The surface in play runs along one strand of a helix-turn-helix domain-containing protein from Pseudomonas, and onto the helices and loops beside it. Helix-turn-helix domains commonly bind DNA. The binder is an 86-residue minibinder. Every structure and every binding outcome described here comes from computer prediction, not from an experiment, and whether any of these designs really binds is unknown.

Target sequence: MQTTQALPDDLISVHAAAEIVGVSVATLATWRSTGRYELDYFKDFRNVYYSRSECIAFRKAHTRRFSIKKAS
Starting binder sequence: MEELLREAKRRLEKALSGYNPSIVAESDNTLRIEADDLAAWFEIEEEEGGKLAVYIEAILPDEPSESDLRILRIMFRVAREILAEN

Folding the sequences together gives this model.
Amino acid sequence: MQTTQALPDDLISVHAAAEIVGVSVATLATWRSTGRYELDYFKDFRNVYYSRSECIAFRKAHTRRFSIKKAS
Amino acid sequence: MEELLREAKRRLEKALSGYNPSIVAESDNTLRIEADDLAAWFEIEEEEGGKLAVYIEAILPDEPSESDLRILRIMFRVAREILAEN
Repeated sequence: MQTTQALPDDLISVHAAAEIVGVSVATLATWRSTGRYELDYFKDFRNVYYSRSECIAFRKAHTRRFSIKKAS
Repeated sequence: MEELLREAKRRLEKALSGYNPSIVAESDNTLRIEADDLAAWFEIEEEEGGKLAVYIEAILPDEPSESDLRILRIMFRVAREILAEN
């Protein structure tokens, strides 16, 4: 838990975060519930927000790409 | 390309049925796959010379779970099947 952190100045909605990360809103909710990743979210009464820059960095840091090609 | 993507989707839906799959076409050459906690993409590309390639992207933790690995293995198998037939 962060103790000295100010709110990021680039907060975005769950829907915008889902689009950047490339998953459904439901998958983000599952990840929040299970703690699968350390992708911070911020709650305000009824809403969940993410940092836009953290979503971009998360996608870059956790994406693995594999190529499968026909044997020559 | 659209026909190959549709066929890939069909095979993936069948092969991943035990993992609660959600598979949608994100574009004319890319499927977005969500199965259990795994999010991944299955992309079919035509390369120089007219040869096909499949790219698989996945969002993974540092240590993928057994389920993650099984899902990926299925996706690799389907990719090889598509390539062998085309």

The target strand spans T63 to K69, and the binder's fourth strand pairs with it, backbone to backbone. Greasy target residues F66 and I68 face the binder's second helix. Around the strand lie basic residues (R36, R59, R64, R65, K69, K70), the aromatic W31 and Y37, and a small loop at G22, V23 and S24. The starting design is the first reference; a mutant that is predicted to improve on it takes its place.

## F76M and A84T

On the binder's second helix, F76 rests against the target's F66 and I68, while A84, near the end of that helix, only grazes K70. What happens when the changes F76M and A84T are made together?

The pair is predicted to be neutral, so the reference stays as it is. M76 still covers the target's F66 and I68, and T84 still just brushes K70. Methionine is also large and hydrophobic, which probably explains why it can stand in for phenylalanine here.

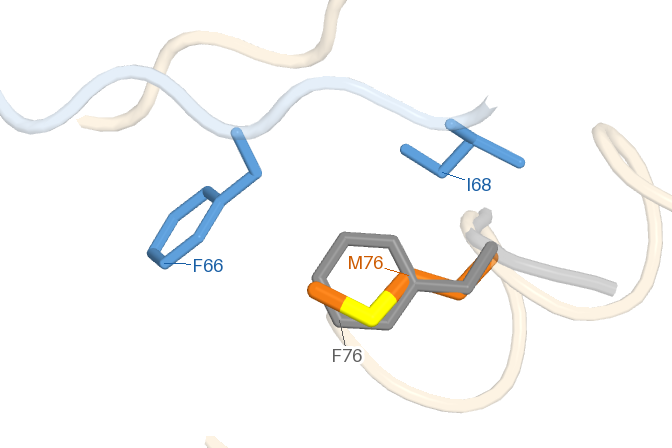
The change F76M beside the target's F66 and I68, with the old side chain in gray, the new one in orange and target residues in blue. Throughout, dashed lines are the polar contacts of just the one model drawn; some don't hold up in repeat predictions, and the text doesn't count them.

## L52W and E57Q

Both positions are on the binder's fourth strand. The L52 side chain has no lasting contact with the target; E57 forms salt bridges with the target's R59 and R65 and also touches T63. How does the complex respond to L52W plus E57Q?

Computed binding stays about level, and neither change is kept. W52 gains only a light touch on the target's K70. Q57 still lies against T63 and R65, but being uncharged it can no longer form the salt bridges. Their loss seems to cost little, unless W52 is making up for it.

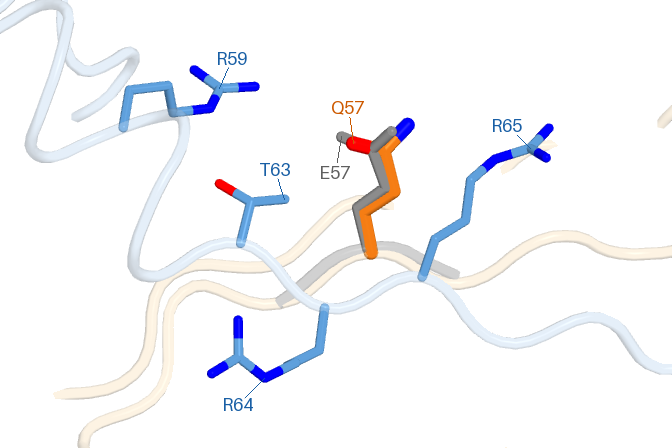
The change E57Q, shown with the target's R59, T63, R64 and R65.

## L38F and E57D

L38, on the binder's third strand, lightly touches the target's R36. E57 is again the residue with salt bridges to R59 and R65. What do L38F and E57D do as a pair?

This mutant is predicted to be beneficial, and both changes enter the reference. D57 keeps its salt bridge with the target's R65 and its contact with T63, but loses R59, as might be expected of a shorter acid. F38 has no steady contact of its own. Elsewhere, the binder's V54 now meets I68 and its L60 meets F66. The contacts don't show which change brings the gain.

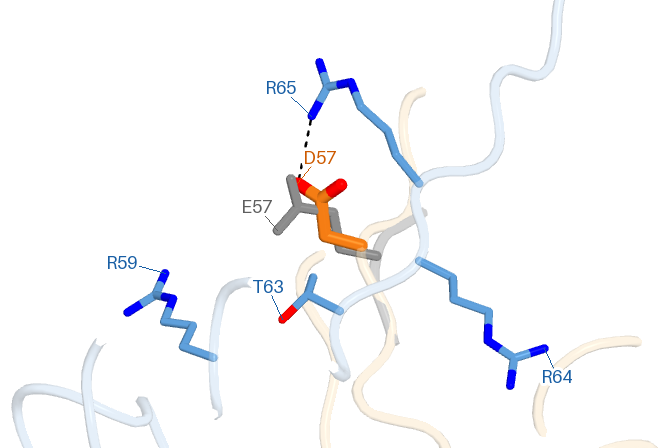
The change E57D, shown with the target's R59, T63, R64 and R65.

## D37G and I59L

D37 sits in a binder loop, where its backbone hydrogen-bonds to the target's W31 and its side chain forms a salt bridge with R36. I59, on the fourth strand, nestles among W31, Y37 and F58, with a backbone hydrogen bond to Y37. Do D37G and I59L help or hurt?

The modelled interaction gets stronger, and the reference now carries G37 and L59 as well. G37 gives up the salt bridge but keeps its backbone bond to the target's W31 and adds one to R36. L59 stays on W31, turns towards H62 and T63, and retains its backbone bond to Y37. The extra backbone bonding may contribute, though the two changes cannot be told apart.

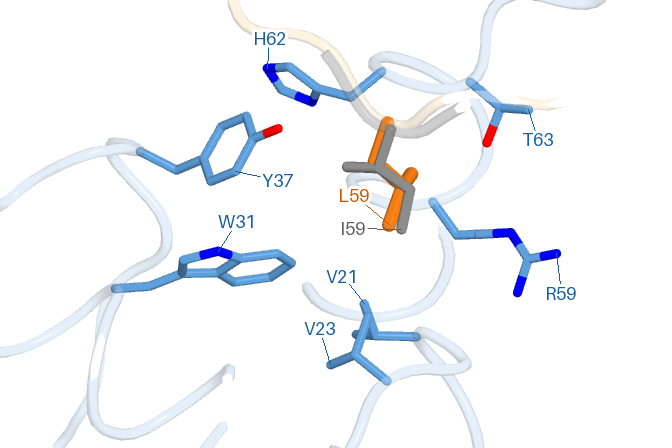
The change I59L, shown with the target's V21, V23, W31, Y37, R59, H62 and T63.

## G37D and P61D

G37 now holds the target's W31 and R36 through its backbone. P61, in the loop after the fourth strand, leans on R36 and Y37. What follows from placing an acid at both positions, with G37D and P61D?

The combination is predicted to be strongly deleterious, and the reference is unchanged. D37 regains the salt bridge with the target's R36 but loses the backbone bond to it. D61 touches only Y37, and the neighboring L60 loses its backbone bond to Y37. Two acids near an arginine look attractive on charge alone, so the lost loop contacts may matter more.

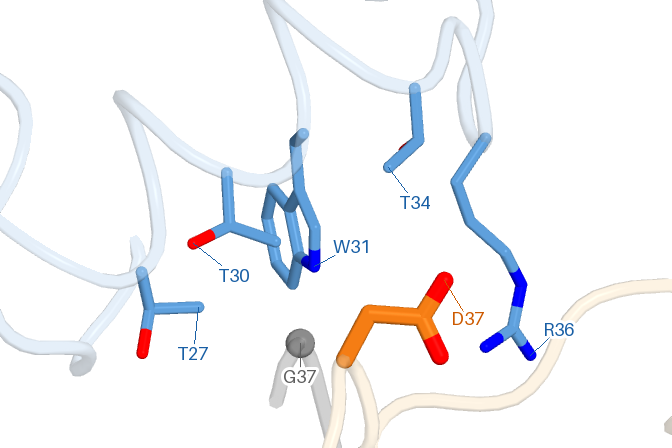
The change G37D, shown with the target's T27, T30, W31, T34 and R36.

## R32K and F38M

R32, on the binder's second strand, skims the target's G22, and F38 on the third strand skims R36. What is the effect of R32K with F38M?

Together they are predicted to be harmful, and neither is adopted. K32 does gain a side-chain hydrogen bond to the backbone of the target's G22, while M38 touches R36 as lightly as F38 does. Yet the binder's I56 loses contact with F66, and L59 loses W31. Losing that hydrophobic contact probably outweighs one new polar bond.

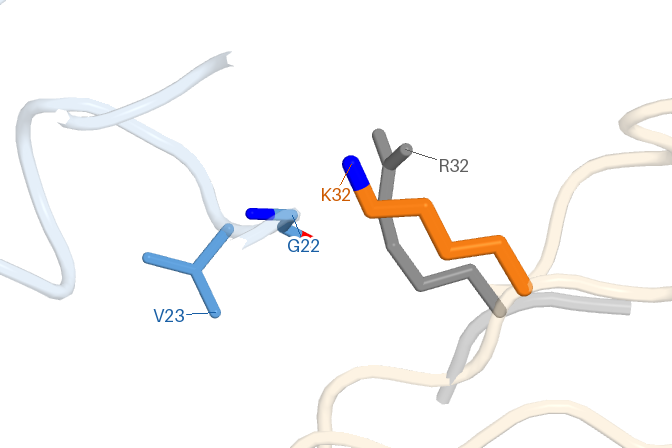
The change R32K, shown with the target's G22 and V23.

## W41Q, K51I and D57S

W41, on the third strand, covers the target's G22 and R59. On the fourth strand, K51 has no steady target contact, and D57 forms a salt bridge with R65 while touching T63. Where does the triple change W41Q, K51I and D57S lead?

Computed binding goes up, and all three changes join the reference. On paper the contacts are thinner: Q41 only skims the target's R59, I51 skims K70, and S57 replaces the salt bridge with a hydrogen bond to R65. The binder's R32 now reaches V23. One possible reason for the gain is that K51I removes a positive charge close to the basic K70, but the three changes are not separated.

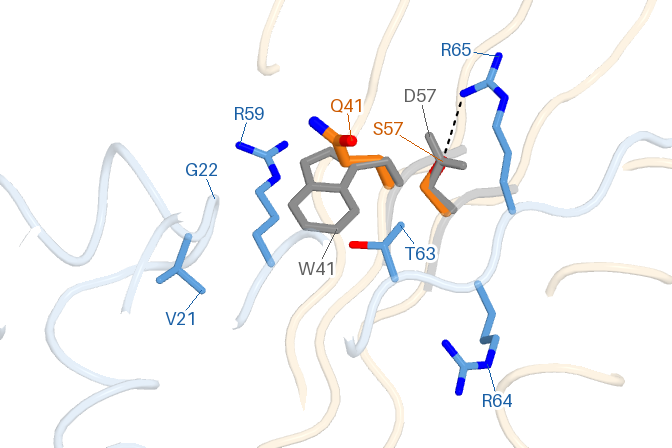
The changes D57S and W41Q, shown with the target's V21, G22, R59, T63, R64 and R65.

## Q41W, S57E and L59I

This mutant returns three positions to their starting residues. Q41 grazes the target's R59, S57 hydrogen-bonds to R65, and L59 lies on W31, H62 and T63. What should we expect from Q41W, S57E and L59I?

The model predicts a weaker complex, so the reference keeps Q41, S57 and L59. W41 covers the target's G22 and R59 again, E57 regains its salt bridge with R65, and I59 returns to W31, Y37 and F58. The binder's R32 loses V23. Most of these contacts look richer, not poorer, so they do not explain the result.

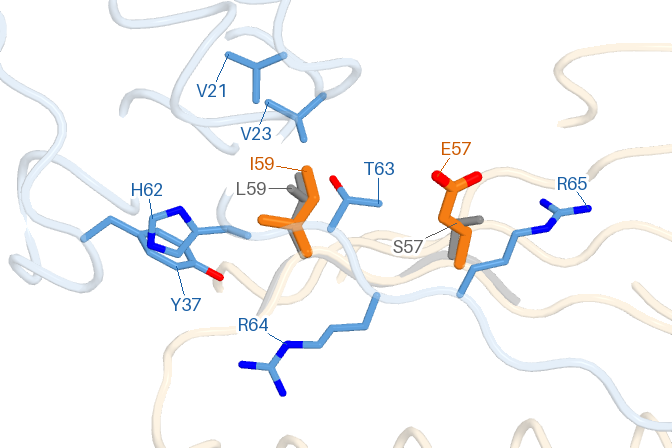
The changes L59I and S57E, shown with the target's V21, V23, Y37, H62, T63, R64 and R65.

## G37D and F38M

Here are two neighbors: G37, with its backbone bonds to the target's W31 and R36, and F38, which brushes R36. How do G37D and F38M fare side by side?

They are predicted to destabilize the complex severely, and the reference stands. D37 touches the target's R36 but keeps only the backbone bond to W31. M38 makes the same faint contact as before, and the binder's E34 no longer rests against S24. The missing backbone bond to R36 may be part of the cause.

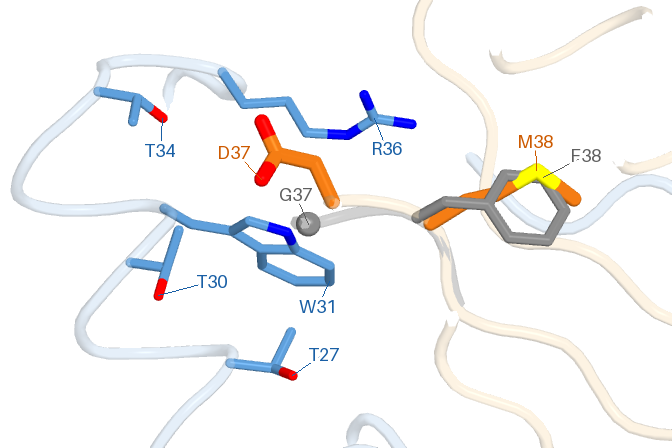
The changes G37D and F38M, shown with the target's T27, T30, W31, T34 and R36.

## G37V and L52I

G37 is tested with a different side chain, alongside L52, whose backbone pairs with that of the target's K70. Does the complex notice G37V and L52I?

Hardly: the pair is predicted to be harmless but no improvement, so the reference is retained. V37 keeps both backbone bonds, to the target's W31 and R36, and adds contact with T34 and R36. I52 keeps its pairing with K70. Both positions hold the target largely through backbone, which probably lets them accept another hydrophobic side chain.

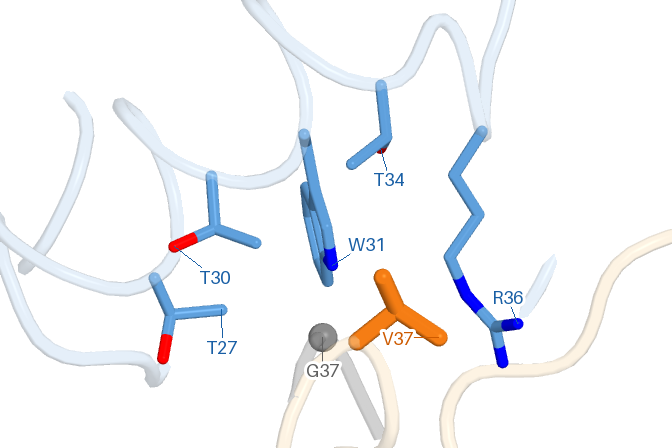
The change G37V, shown with the target's T27, T30, W31, T34 and R36.

## L52Q and D68F

L52 pairs with K70 through its backbone, and D68, on the binder's second helix, forms a salt bridge with the target's R36. What do L52Q and D68F do to this arrangement?

Computed binding drops sharply, and both changes are discarded. Q52 keeps the backbone pairing. F68 still touches the target's R36 but, having no charge, cannot form the salt bridge. Backbone bonds from the binder's G37 to R36 and from L60 to Y37 disappear too. The lost charge pair is a likely contributor, though L52Q is not cleared.

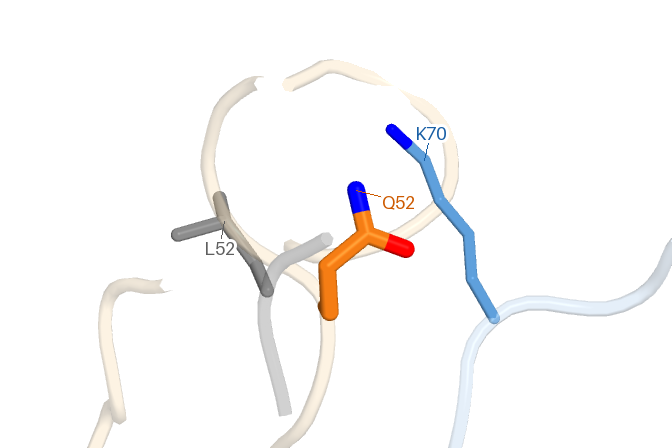
The change L52Q, shown with the target's K70.

## A58V and L60F

A58, on the fourth strand, pairs through its backbone with the target's R64. L60, just beyond, has backbone bonds to Y37 and H62 and rests on R64. Is there room for the larger side chains of A58V and L60F?

The predicted effect is heavily deleterious, and the reference remains. V58 keeps its pairing and gains contact with the target's F66; F60 keeps H62 and R64 but loses the bond to Y37. Nearby, the binder's I56 loses F66 and G37 loses its backbone bond to R36. The added bulk may be pushing neighbors out of place.

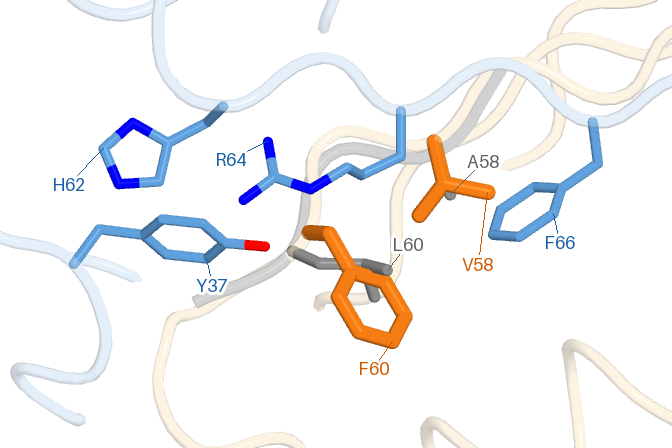
The changes L60F and A58V, shown with the target's Y37, H62, R64 and F66.

## A53E, I56Q and L83Y

On the fourth strand, A53 touches the target's K69, and I56 pairs with F66 while covering F66 and I68. On the second helix, L83 lies over I68 and K69. Do A53E, I56Q and L83Y add up to a better grip?

The modelled interaction gets weaker, and none of the three is kept. There are gains: E53 forms a salt bridge with the target's K69, and the Y83 side chain hydrogen-bonds to the backbone of I68. Q56 keeps the contacts of I56. However, the binder's E43 and S57 lose their polar bonds to R65. Setting a polar glutamine against greasy F66 and I68 is one plausible cost.

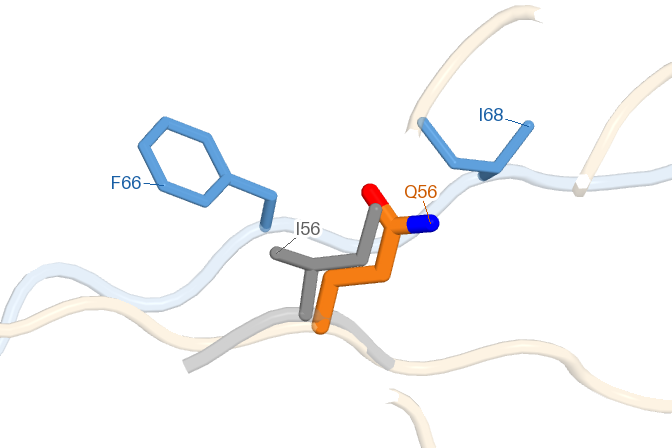
The change I56Q, shown with the target's F66 and I68.

## I56L and L59K

I56 covers the target's F66 and I68, and L59 covers W31, H62 and T63. What if the first becomes another hydrophobic residue and the second a charged one, through I56L and L59K?

This mutant is predicted to be deleterious, so I56 and L59 stay. L56 reproduces the old contacts. K59 hydrogen-bonds through its side chain to T63 and to the backbone of V21 on the target, and still touches W31. These new bonds may not repay the cost of moving a charged group out of water and into a largely hydrophobic spot.

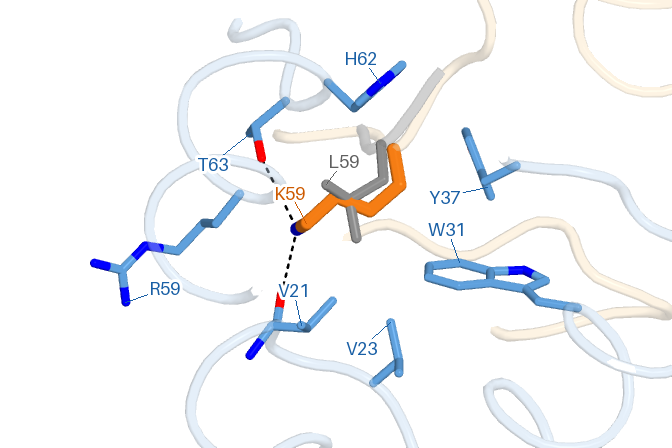
The change L59K, shown with the target's V21, V23, W31, Y37, R59, H62 and T63.

## E34Y, A58N and R80K

E34, on the second strand, hydrogen-bonds through its side chain to the target's S24 and T27 and to the backbone of S24. A58 pairs with R64, and R80 on the second helix skims I68. Can the interface absorb E34Y, A58N and R80K?

Computed binding collapses, and the reference is untouched. The model cannot place this mutant on the target with any confidence, so no new contacts can be read. Tyrosine lacks the carboxylate that E34 offers the target's S24 and T27, which may be part of the problem, but A58N could matter just as much.

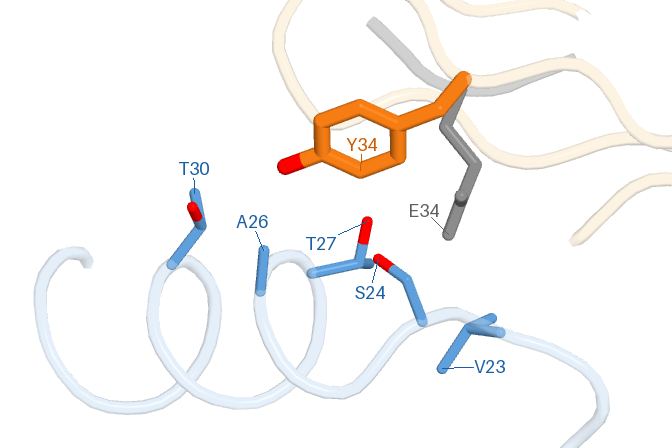
The change E34Y, laid onto the earlier design's pose, with the target's V23, S24, A26, T27 and T30.

## L59T and L72K

L59 sits on the target's W31, H62 and T63, and L72, on the second helix, just reaches F66. What comes of L59T and L72K?

The two are predicted to be very harmful, and neither is taken up. T59 touches the target's W31, Y37 and F58 and keeps the backbone bond to Y37, while K72 lies against F66. Meanwhile the binder's I56 loses F66 and S57 loses its bond to R65. Threonine is smaller and more polar than leucine, so it probably fills this greasy site less well.

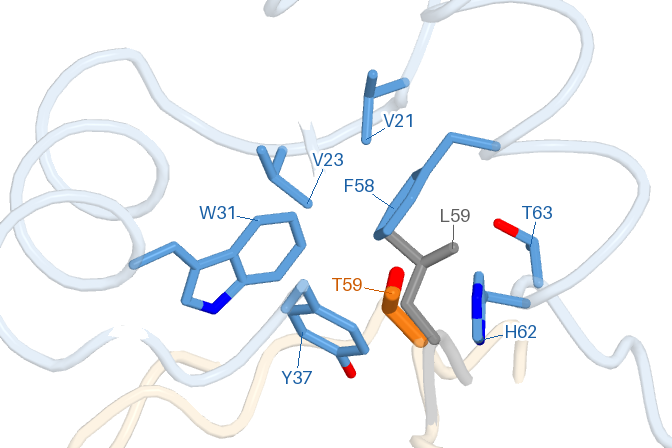
The change L59T, shown with the target's V21, V23, W31, Y37, F58, H62 and T63.

## E26V, R32E and L83V

E26, on the first strand, skims the target's G22; R32 touches V23; L83 covers I68 and K69. What is the combined effect of E26V, R32E and L83V?

It is predicted to be deleterious, and the reference holds. V26 has no steady contact, and E32 only skims the target's G22. V83 touches K69 and K70 but no longer I68, a loss that fits valine's shorter side chain and may account for some of the decline.

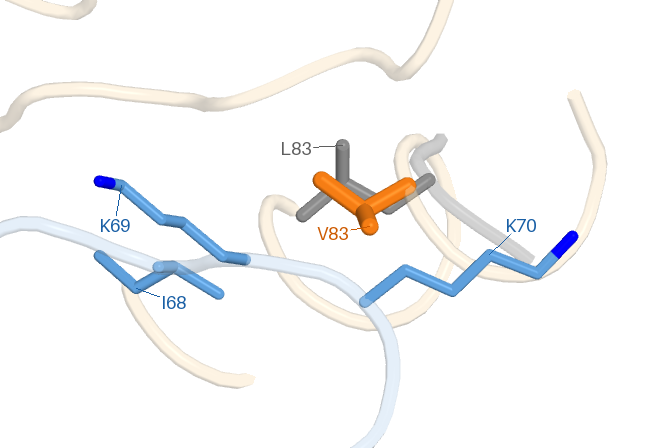
The change L83V, shown with the target's I68, K69 and K70.

## G37D and S57Q

G37 bonds through its backbone to the target's W31 and R36, and S57 hydrogen-bonds to R65. How does the complex fare with G37D and S57Q?

The mutant is predicted to destabilize the complex, and the reference is not replaced. D37 keeps both backbone bonds and adds a salt bridge with the target's R36. Q57, though, touches T63 and no longer bonds to R65, and the binder's E43 loses its salt bridge with R65 as well. A weaker hold on R65 is a reasonable explanation.

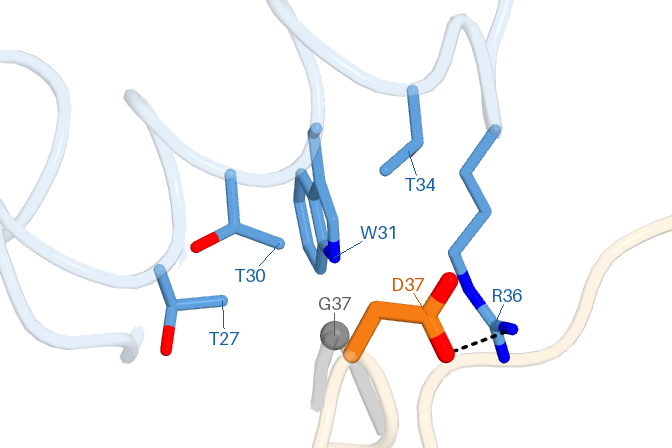
The change G37D, shown with the target's T27, T30, W31, T34 and R36.

## The best design and what the target wants

The overall best is the reference as it stands after D57S, with six changes from the start: D37G, L38F, W41Q, K51I, E57S and I59L. It is predicted to bind far better than the starting design, and its modelled interface is confident.

Final binder sequence: MEELLREAKRRLEKALSGYNPSIVAESDNTLRIEADGFAAQFEIEEEEGGILAVYISALLPDEPSESDLRILRIMFRVAREILAEN

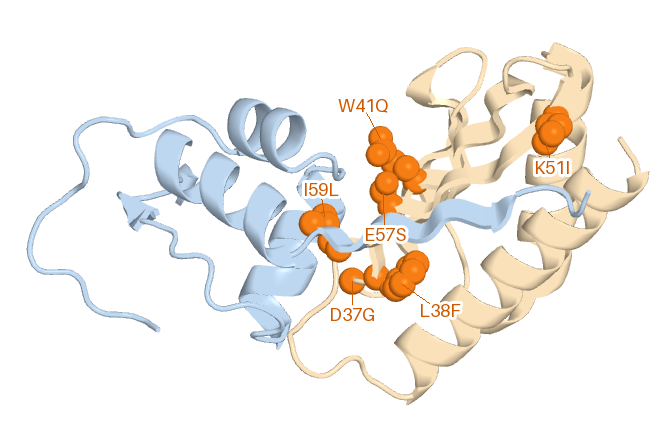
The whole final complex, with the target in pale blue, the binder in pale orange and the side chains that differ from the start as orange spheres.

The predictions favor a binder strand that pairs with the target's T63 to K70 stretch and carries hydrophobic side chains where it meets grease. Position 56 does best as isoleucine, over F66 and I68; position 59 does best as leucine, near W31, with isoleucine, lysine and threonine all appearing in weaker mutants. On the helix, position 83 favors leucine, while position 76 accepts phenylalanine or methionine. Small A58 and the original L60 are worth keeping, although their replacements were never tested alone.

Charge pays in particular places. E34 facing S24 and T27, E43 facing R65 and D68 facing R36 all belong to the best design, and mutants that replace E34 or D68 fare badly. More charge is not automatically better: at position 57, serine is favored over longer or acidic side chains, and aspartate at position 37 appears only in weaker mutants once glycine is there, even when it pairs with R36. Glycine or valine suits that loop, where backbone bonds do the work.

What to avoid, then, is polar or charged groups in the greasy patch, extra bulk where strand meets loop, and judging a change by its contact count. Most of these changes were made in company, so each lesson about a single position remains a inference to test on its own.